Student: The target is a DUF296 domain-containing protein from an Acidobacteriota bacterium.

Target sequence: MKSQTFPQHRDHLLVLNPNDEFFACLTEFAKKTGIEGARFAAIGAFESSTVAYWNRETRQYENMEVSEQVEVASLSGSIGRSGDDVKIHAHAVLDRRYGSAIGGHLVRGVVYPTLEIFVVDYGTRLTRRMDDKTGLWLLDL

Starting nanobody, numbered sequentially along the chain: QVQLQESGGGLVQAGGSLRLSCAASGSVFSNAIWTWYRQAPGKQREWVATMFSDGSTLYASSVEGRFTLSRDNAKNTVYLQMNSLKPEDTAVYYCNLIQNLEHYWGQGTQVTVSS

The two are predicted to dock like this:
Amino acid sequence: MKSQTFPQHRDHLLVLNPNDEFFACLTEFAKKTGIEGARFAAIGAFESSTVAYWNRETRQYENMEVSEQVEVASLSGSIGRSGDDVKIHAHAVLDRRYGSAIGGHLVRGVVYPTLEIFVVDYGTRLTRRMDDKTGLWLLDL
Amino acid sequence: QVQLQESGGGLVQAGGSLRLSCAASGSVFSNAIWTWYRQAPGKQREWVATMFSDGSTLYASSVEGRFTLSRDNAKNTVYLQMNSLKPEDTAVYYCNLIQNLEHYWGQGTQVTVSS
């Protein structure tokens, strides 16, 4: 187990509009605001999205395309850095028409009509480093 | 380690056409997703079009029927054919590649549509 304590934080609220994309908007916000370590949660809807499953045998993500309107029942994750690059790690549960759900690592999400993103900015860098054994960008505490 | 380079932007009269290119240097994986975004002055980046790993495409409603994605796998390049251009299409166009949850961005190419 590894841990880190944050003494202070700032809260931000982003409201995304139709045709905004989750990662593009959150990345731009993180760069403009100077966020180097944060957590977030979001609620809203996507008109188009992709989730993925990590297949440890192939060491690749398997994409699952969601070409229909969904409710974003759960979307949470963290913002960190690798050098100057913003690293967003997000998981989502997306509710389809009639209530069935699909979830996984969020790969992309195009918003319609809105997404509310609540961000807790720790004011400290969360570093992500490539782990050669898994091929994944892991938090380096 | 993927670097993206956009090209093909420029000044064009309304109703005209441009073809943008985005070339990747480095390894492009079989699960790669290519996306074009655009950003007008003072606005946030907005989604334009996506090409999924199986070659299928999806377009924002504002460009559907006017813009067409294609790719050349041998050159690791995607193209955005933009027809019937409007002044509202004026923006910096950015290429994005997603593979294994990693997002790669180009530096952008300016498209200006005069009335």

All structures and effects on binding discussed here are computed predictions rather than measurements.

Can F52->L, in the binder's CDR2, be regarded as beneficial for engaging the target?

Tutor: Yes, it is predicted to be beneficial, and this mutant becomes the current lead. F52 lies against the target's E65 and R108. Leucine keeps only the E65 contact, but the binder's I33 now reaches the target's T50. A smaller side chain may let the neighbouring loops settle closer.

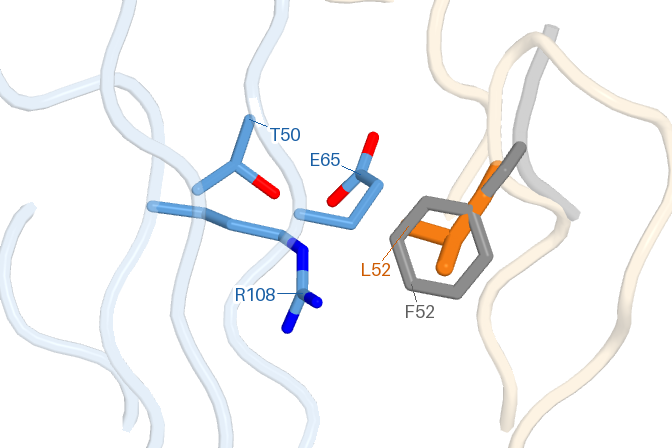
F52->L beside target residues T50, E65 and R108, with the old side chain gray, the new one orange and the target's residues blue. Here and below, any dashes link polar atoms that lie close in one sampled model; the text goes by what most predictions agree on, which may be fewer bonds.

Student: Does binding survive E102->M, in CDR3, intact?

Tutor: No, it is predicted to weaken, so E102 stays. The glutamate forms a salt bridge with the target's K87 and a hydrogen bond to its W137. Methionine still touches both, but its uncharged side chain supplies neither interaction, which probably explains the loss.

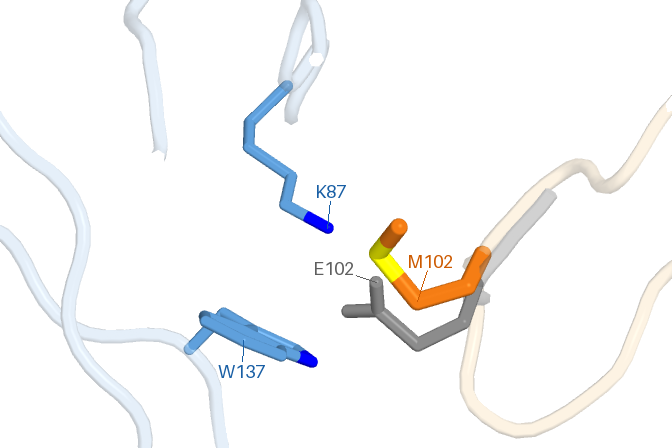
E102->M with the target's K87 and W137.

Student: My colleague thinks the H103->R mutant, also in CDR3, binds more poorly than the current lead. Is that true?

Tutor: No, it is predicted to bind more strongly, and it becomes the current lead. Histidine rests against the target's F23. Arginine keeps that contact and adds a hydrogen bond to the backbone of the target's V107. Its long stem can lie along an aromatic ring while its tip donates to a carbonyl.

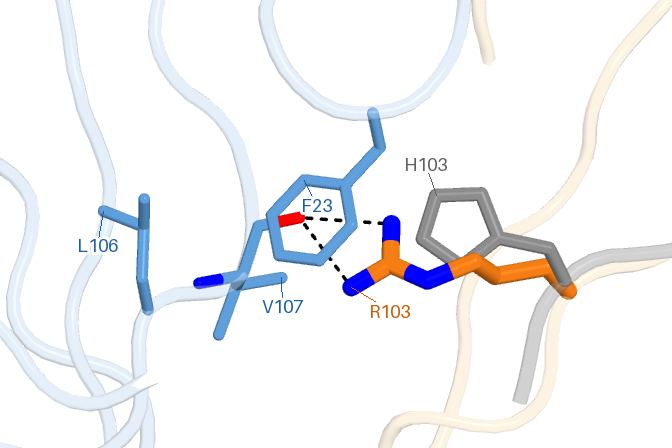
H103->R with the target's F23, L106 and V107.

Student: Would the binder bind better or worse after T50->V and L58->K in CDR2, together with N100->Q in CDR3?

Tutor: Better, by prediction, and all three are carried forward. The binder's position 50 only grazes the target's R108, before and after. K58 trades leucine's faint contacts with the target's S48 and R108 for a firmer one with S67. Q100, like the asparagine, lies against the target's Q60 and Y61 and hydrogen-bonds to the Y61 backbone.

Elsewhere, the binder's S53 gains hydrogen bonds to the target's N63 and, through its own backbone, to E65. Framework residue W47 gains one to the backbone of the target's N19. These may matter, but no single substitution can take the credit.

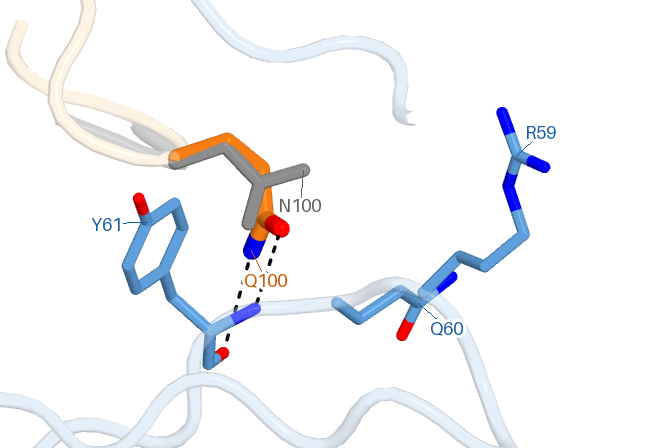
N100->Q with the target's R59, Q60 and Y61.

Student: Can the combination of L52->A, S53->T and R103->F be considered beneficial?

Tutor: No, it is predicted to be highly detrimental, and the current lead stands. In that lead, L52 touches the target's R108 as well as E65, whereas alanine reaches only E65. T53 keeps the hydrogen bond to the target's N63 but loses those to E65. F103 still meets the target's F23, but its ring cannot bond to the V107 backbone.

The binder's W47 also loses its bond to the target's N19 backbone, while V50 moves against R108. With so much changing at once, the blame cannot be divided.

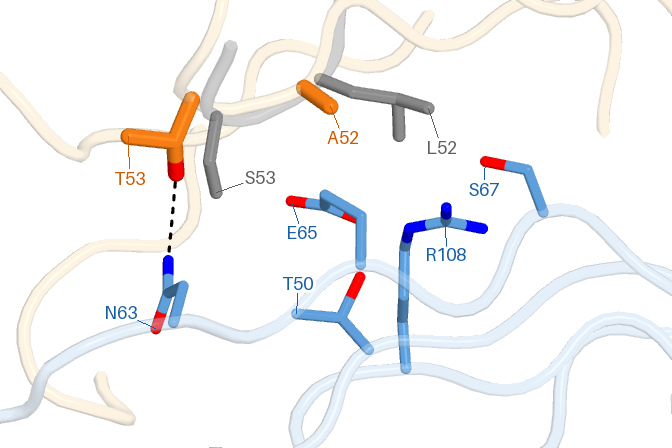
S53->T and L52->A with the target's T50, N63, E65, S67 and R108.

Student: Does binding survive L101->M, in CDR3, intact?

Tutor: Yes, predicted binding is about the same, and the current lead keeps L101. Leucine nestles against the target's Y61, H105 and V107. Methionine gives up V107 but retains the others, so a flexible hydrophobic chain seems adequate here.

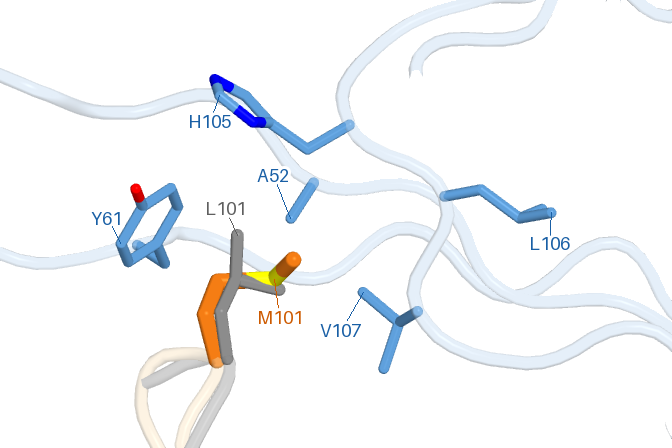
L101->M with the target's A52, Y61, H105, L106 and V107.

Student: My colleague expects the S53->R mutant to bind more poorly than the current lead. What is your opinion?

Tutor: The prediction agrees with your colleague, by a wide margin, so S53 stays. Serine sits close against the target's N63 and E65, hydrogen-bonding to both. Arginine merely brushes N63, and the bond from the binder's W47 to the target's N19 backbone disappears too. Although a positive charge might seem a good match for E65, this spot appears to need a small side chain that lets the loop come close.

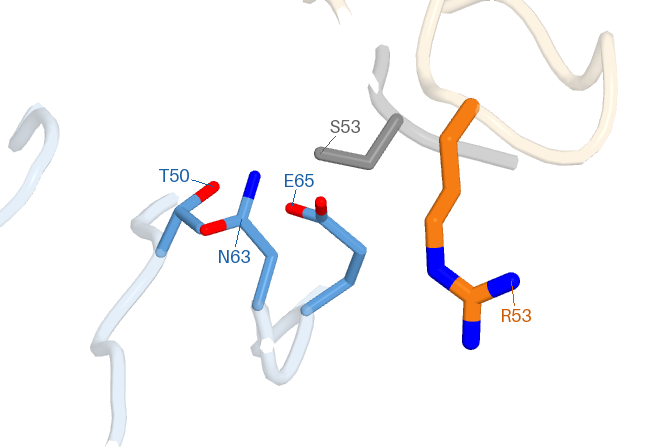
S53->R with the target's T50, N63 and E65.

Student: Would binding be better or worse after R103->Y?

Tutor: Worse, according to the prediction, so R103 remains. Tyrosine keeps both the contact with the target's F23 and the hydrogen bond to the V107 backbone, and the binder's W105 gains a contact with the target's A24. The contacts therefore don't explain the drop. Arginine's charge or flexibility may contribute.

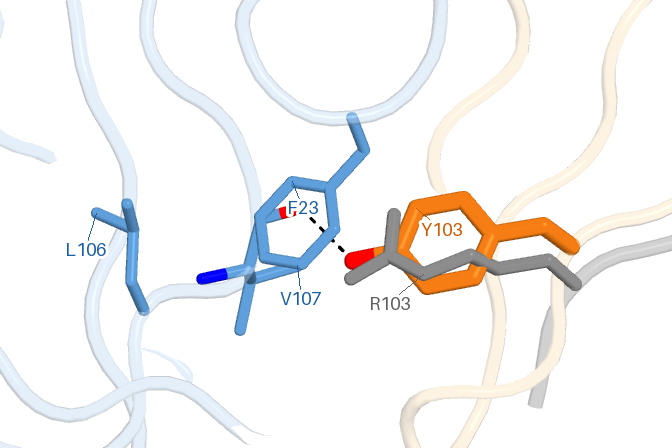
R103->Y with the target's F23, L106 and V107.

Student: Can L52->V be regarded as beneficial?

Tutor: No, it is predicted to be inconsequential, and L52 is kept. Valine stays against the target's E65 but falls short of R108. That suggests the R108 contact is dispensable for a compact aliphatic residue at this position.

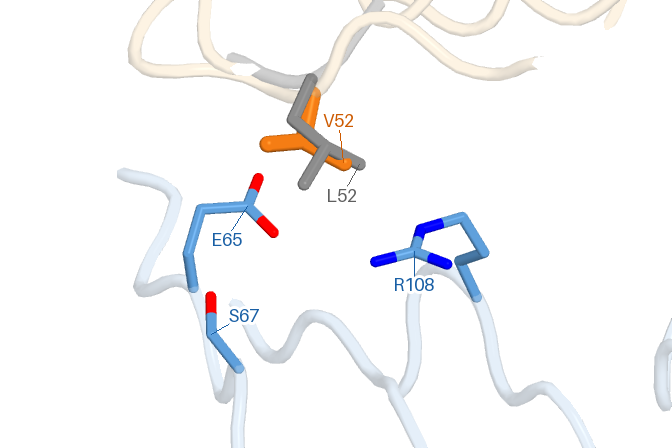
L52->V with the target's E65, S67 and R108.

Student: Does binding come through D54->N, in CDR2, intact?

Tutor: Yes, it is expected to be essentially unchanged, and the current lead retains D54. Both residues only skim the target's E65. Removing a negative charge near a glutamate could help in principle, but this position seems too peripheral for it to matter.

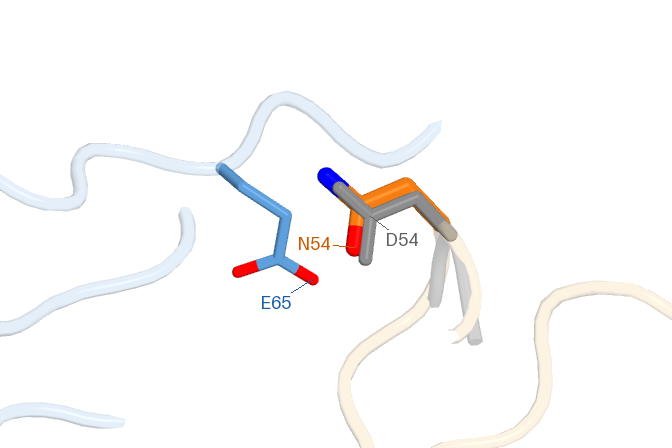
D54->N with the target's E65.

Student: Is my colleague right that L52->F, which restores the starting residue, gives poorer binding than the current lead?

Tutor: Yes, predicted binding is far poorer, so L52 stays. Phenylalanine touches the target's E65 and R108 just as leucine does, and the losses appear elsewhere. The binder's S53 loses its hydrogen bond to the target's N63 and the one from its own backbone to E65. W47 loses its bond to the target's N19 backbone. The bulky ring plausibly holds CDR2 away from the surface, which would also fit the earlier gain from F52->L and the tolerance of valine.

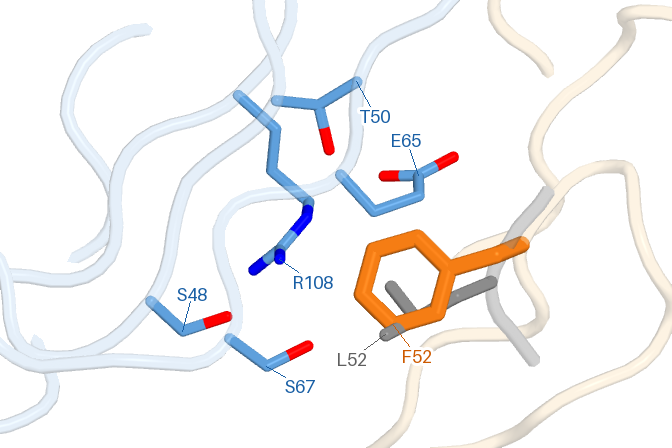
L52->F with the target's S48, T50, E65, S67 and R108.

Student: Would the binder do better or worse with Q100->W?

Tutor: Apparently worse, in the model, and Q100 is retained. Tryptophan spreads beyond the target's Q60 and Y61 to reach W54 and R59, but its hydrogen bond goes to the backbone of R59 instead of Y61. The broader contact may not make up for losing the bond to Y61.

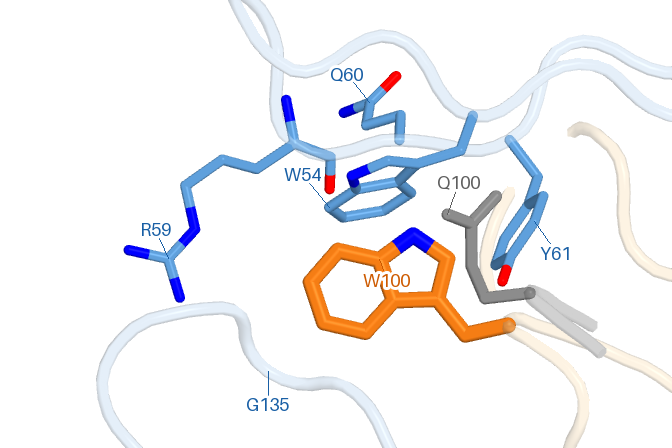
Q100->W with the target's W54, R59, Q60, Y61 and G135.

Student: Can R103->Q be counted as beneficial?

Tutor: No, it is predicted to be detrimental, so the current lead is unchanged. The shorter, neutral glutamine makes only glancing contact with the target's F23 and no hydrogen bond to the V107 backbone. Reach probably matters, but tyrosine makes both contacts and still falls short, so arginine's combination of length, flexibility and charge may be what suits this site.

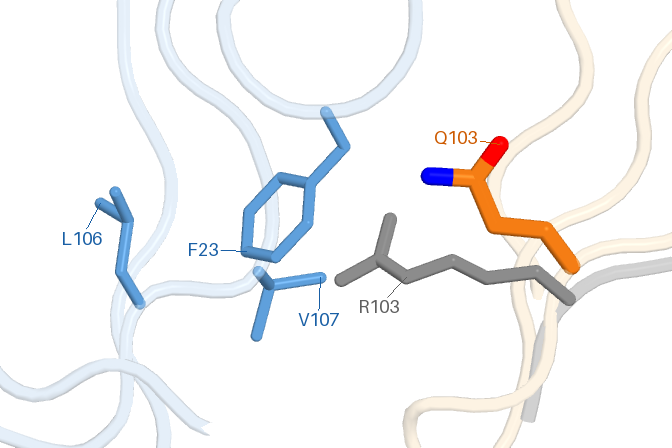
R103->Q with the target's F23, L106 and V107.

Student: Does binding survive L101->F intact?

Tutor: No, it weakens in the prediction, and L101 stays. Phenylalanine touches the target's Y61 and H105 and loses V107. Methionine does the same without penalty, so that lost contact is unlikely to be the whole reason. A rigid, wide ring may fit this hollow less comfortably.

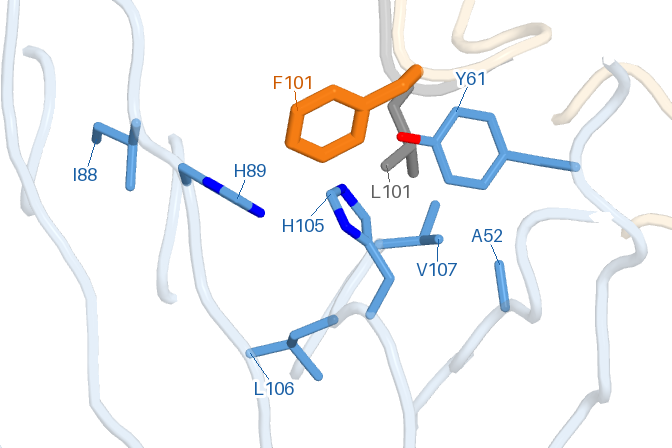
L101->F with the target's A52, Y61, I88, H89, H105, L106 and V107.

Student: My colleague suspects that the L101->I mutant binds more poorly than the current lead. Do you agree?

Tutor: No, predicted binding is comparable, though the current lead keeps leucine. Isoleucine also holds on to the target's Y61 and H105 while letting go of V107. The site seems to accept several non-aromatic hydrophobic side chains of about leucine's size.

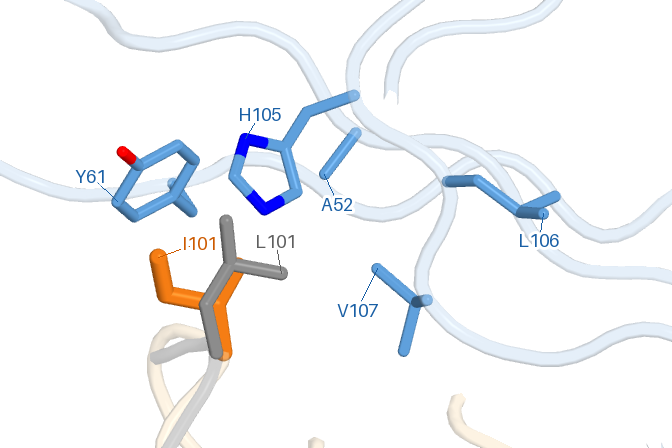
L101->I with the target's A52, Y61, H105, L106 and V107.

Student: Would binding be better or worse after Q100->I?

Tutor: Worse, as modelled, so Q100 remains. Isoleucine still touches the target's Y61, but it loses Q60 and has no polar group to bond with the Y61 backbone. The binder's I98 gains a contact with the target's V107, while S53 sits less snugly against E65. As with tryptophan, the missing bond to Y61 is a likely cause.

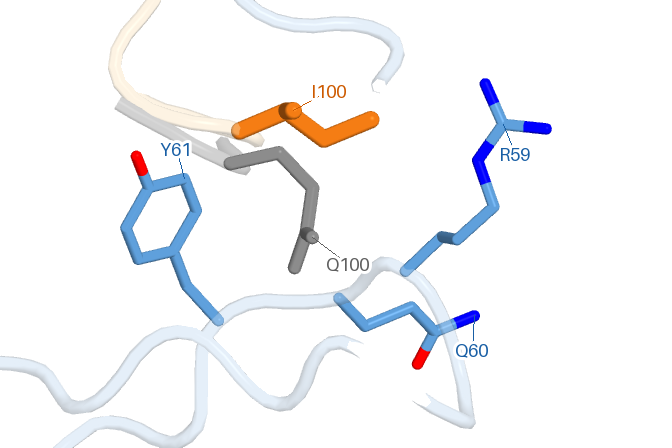
Q100->I with the target's R59, Q60 and Y61.

Student: Which design comes out best overall?

Tutor: The one carrying T50->V, F52->L, L58->K, N100->Q and H103->R. It is predicted to bind far better than the starting nanobody, although its modelled interface is only moderately confident.

Its sequence is: QVQLQESGGGLVQAGGSLRLSCAASGSVFSNAIWTWYRQAPGKQREWVAVMLSDGSTKYASSVEGRFTLSRDNAKNTVYLQMNSLKPEDTAVYYCNLIQQLERYWGQGTQVTVSS

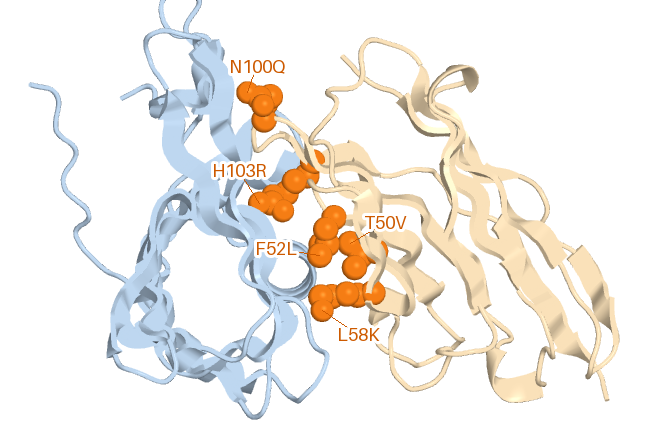
The whole final complex, with the target pale blue, the binder pale orange and the side chains that differ from the start as orange spheres.

Student: So what does this target want from a binder?

Tutor: In CDR2, the predictions favor a close approach to the target's N63 and E65. That means a small hydrogen-bonding serine at binder position 53 and a modest aliphatic residue, leucine or valine, at 52. Position 54 accepts aspartate or asparagine. V50 and K58 belong to the best design, but their separate contributions are unknown. Framework W47 meets the target's N19 and V110, and its bond to the N19 backbone is missing in each of the mutants with the largest predicted losses.

In CDR3, they favor an amide at 100 that bonds to the target's Y61 backbone, and leucine, isoleucine or methionine at 101 against Y61 and H105. Glutamate suits 102, where it bonds to the target's W137, and arginine suits 103, where it spans F23 and the V107 backbone.

They argue against phenylalanine at 52 or 101, arginine at 53, tryptophan or isoleucine at 100, methionine at 102, and histidine, tyrosine or glutamine at 103. Overall, they favor side chains that fit closely and preserve the surrounding hydrogen bonds over those that simply cover more surface.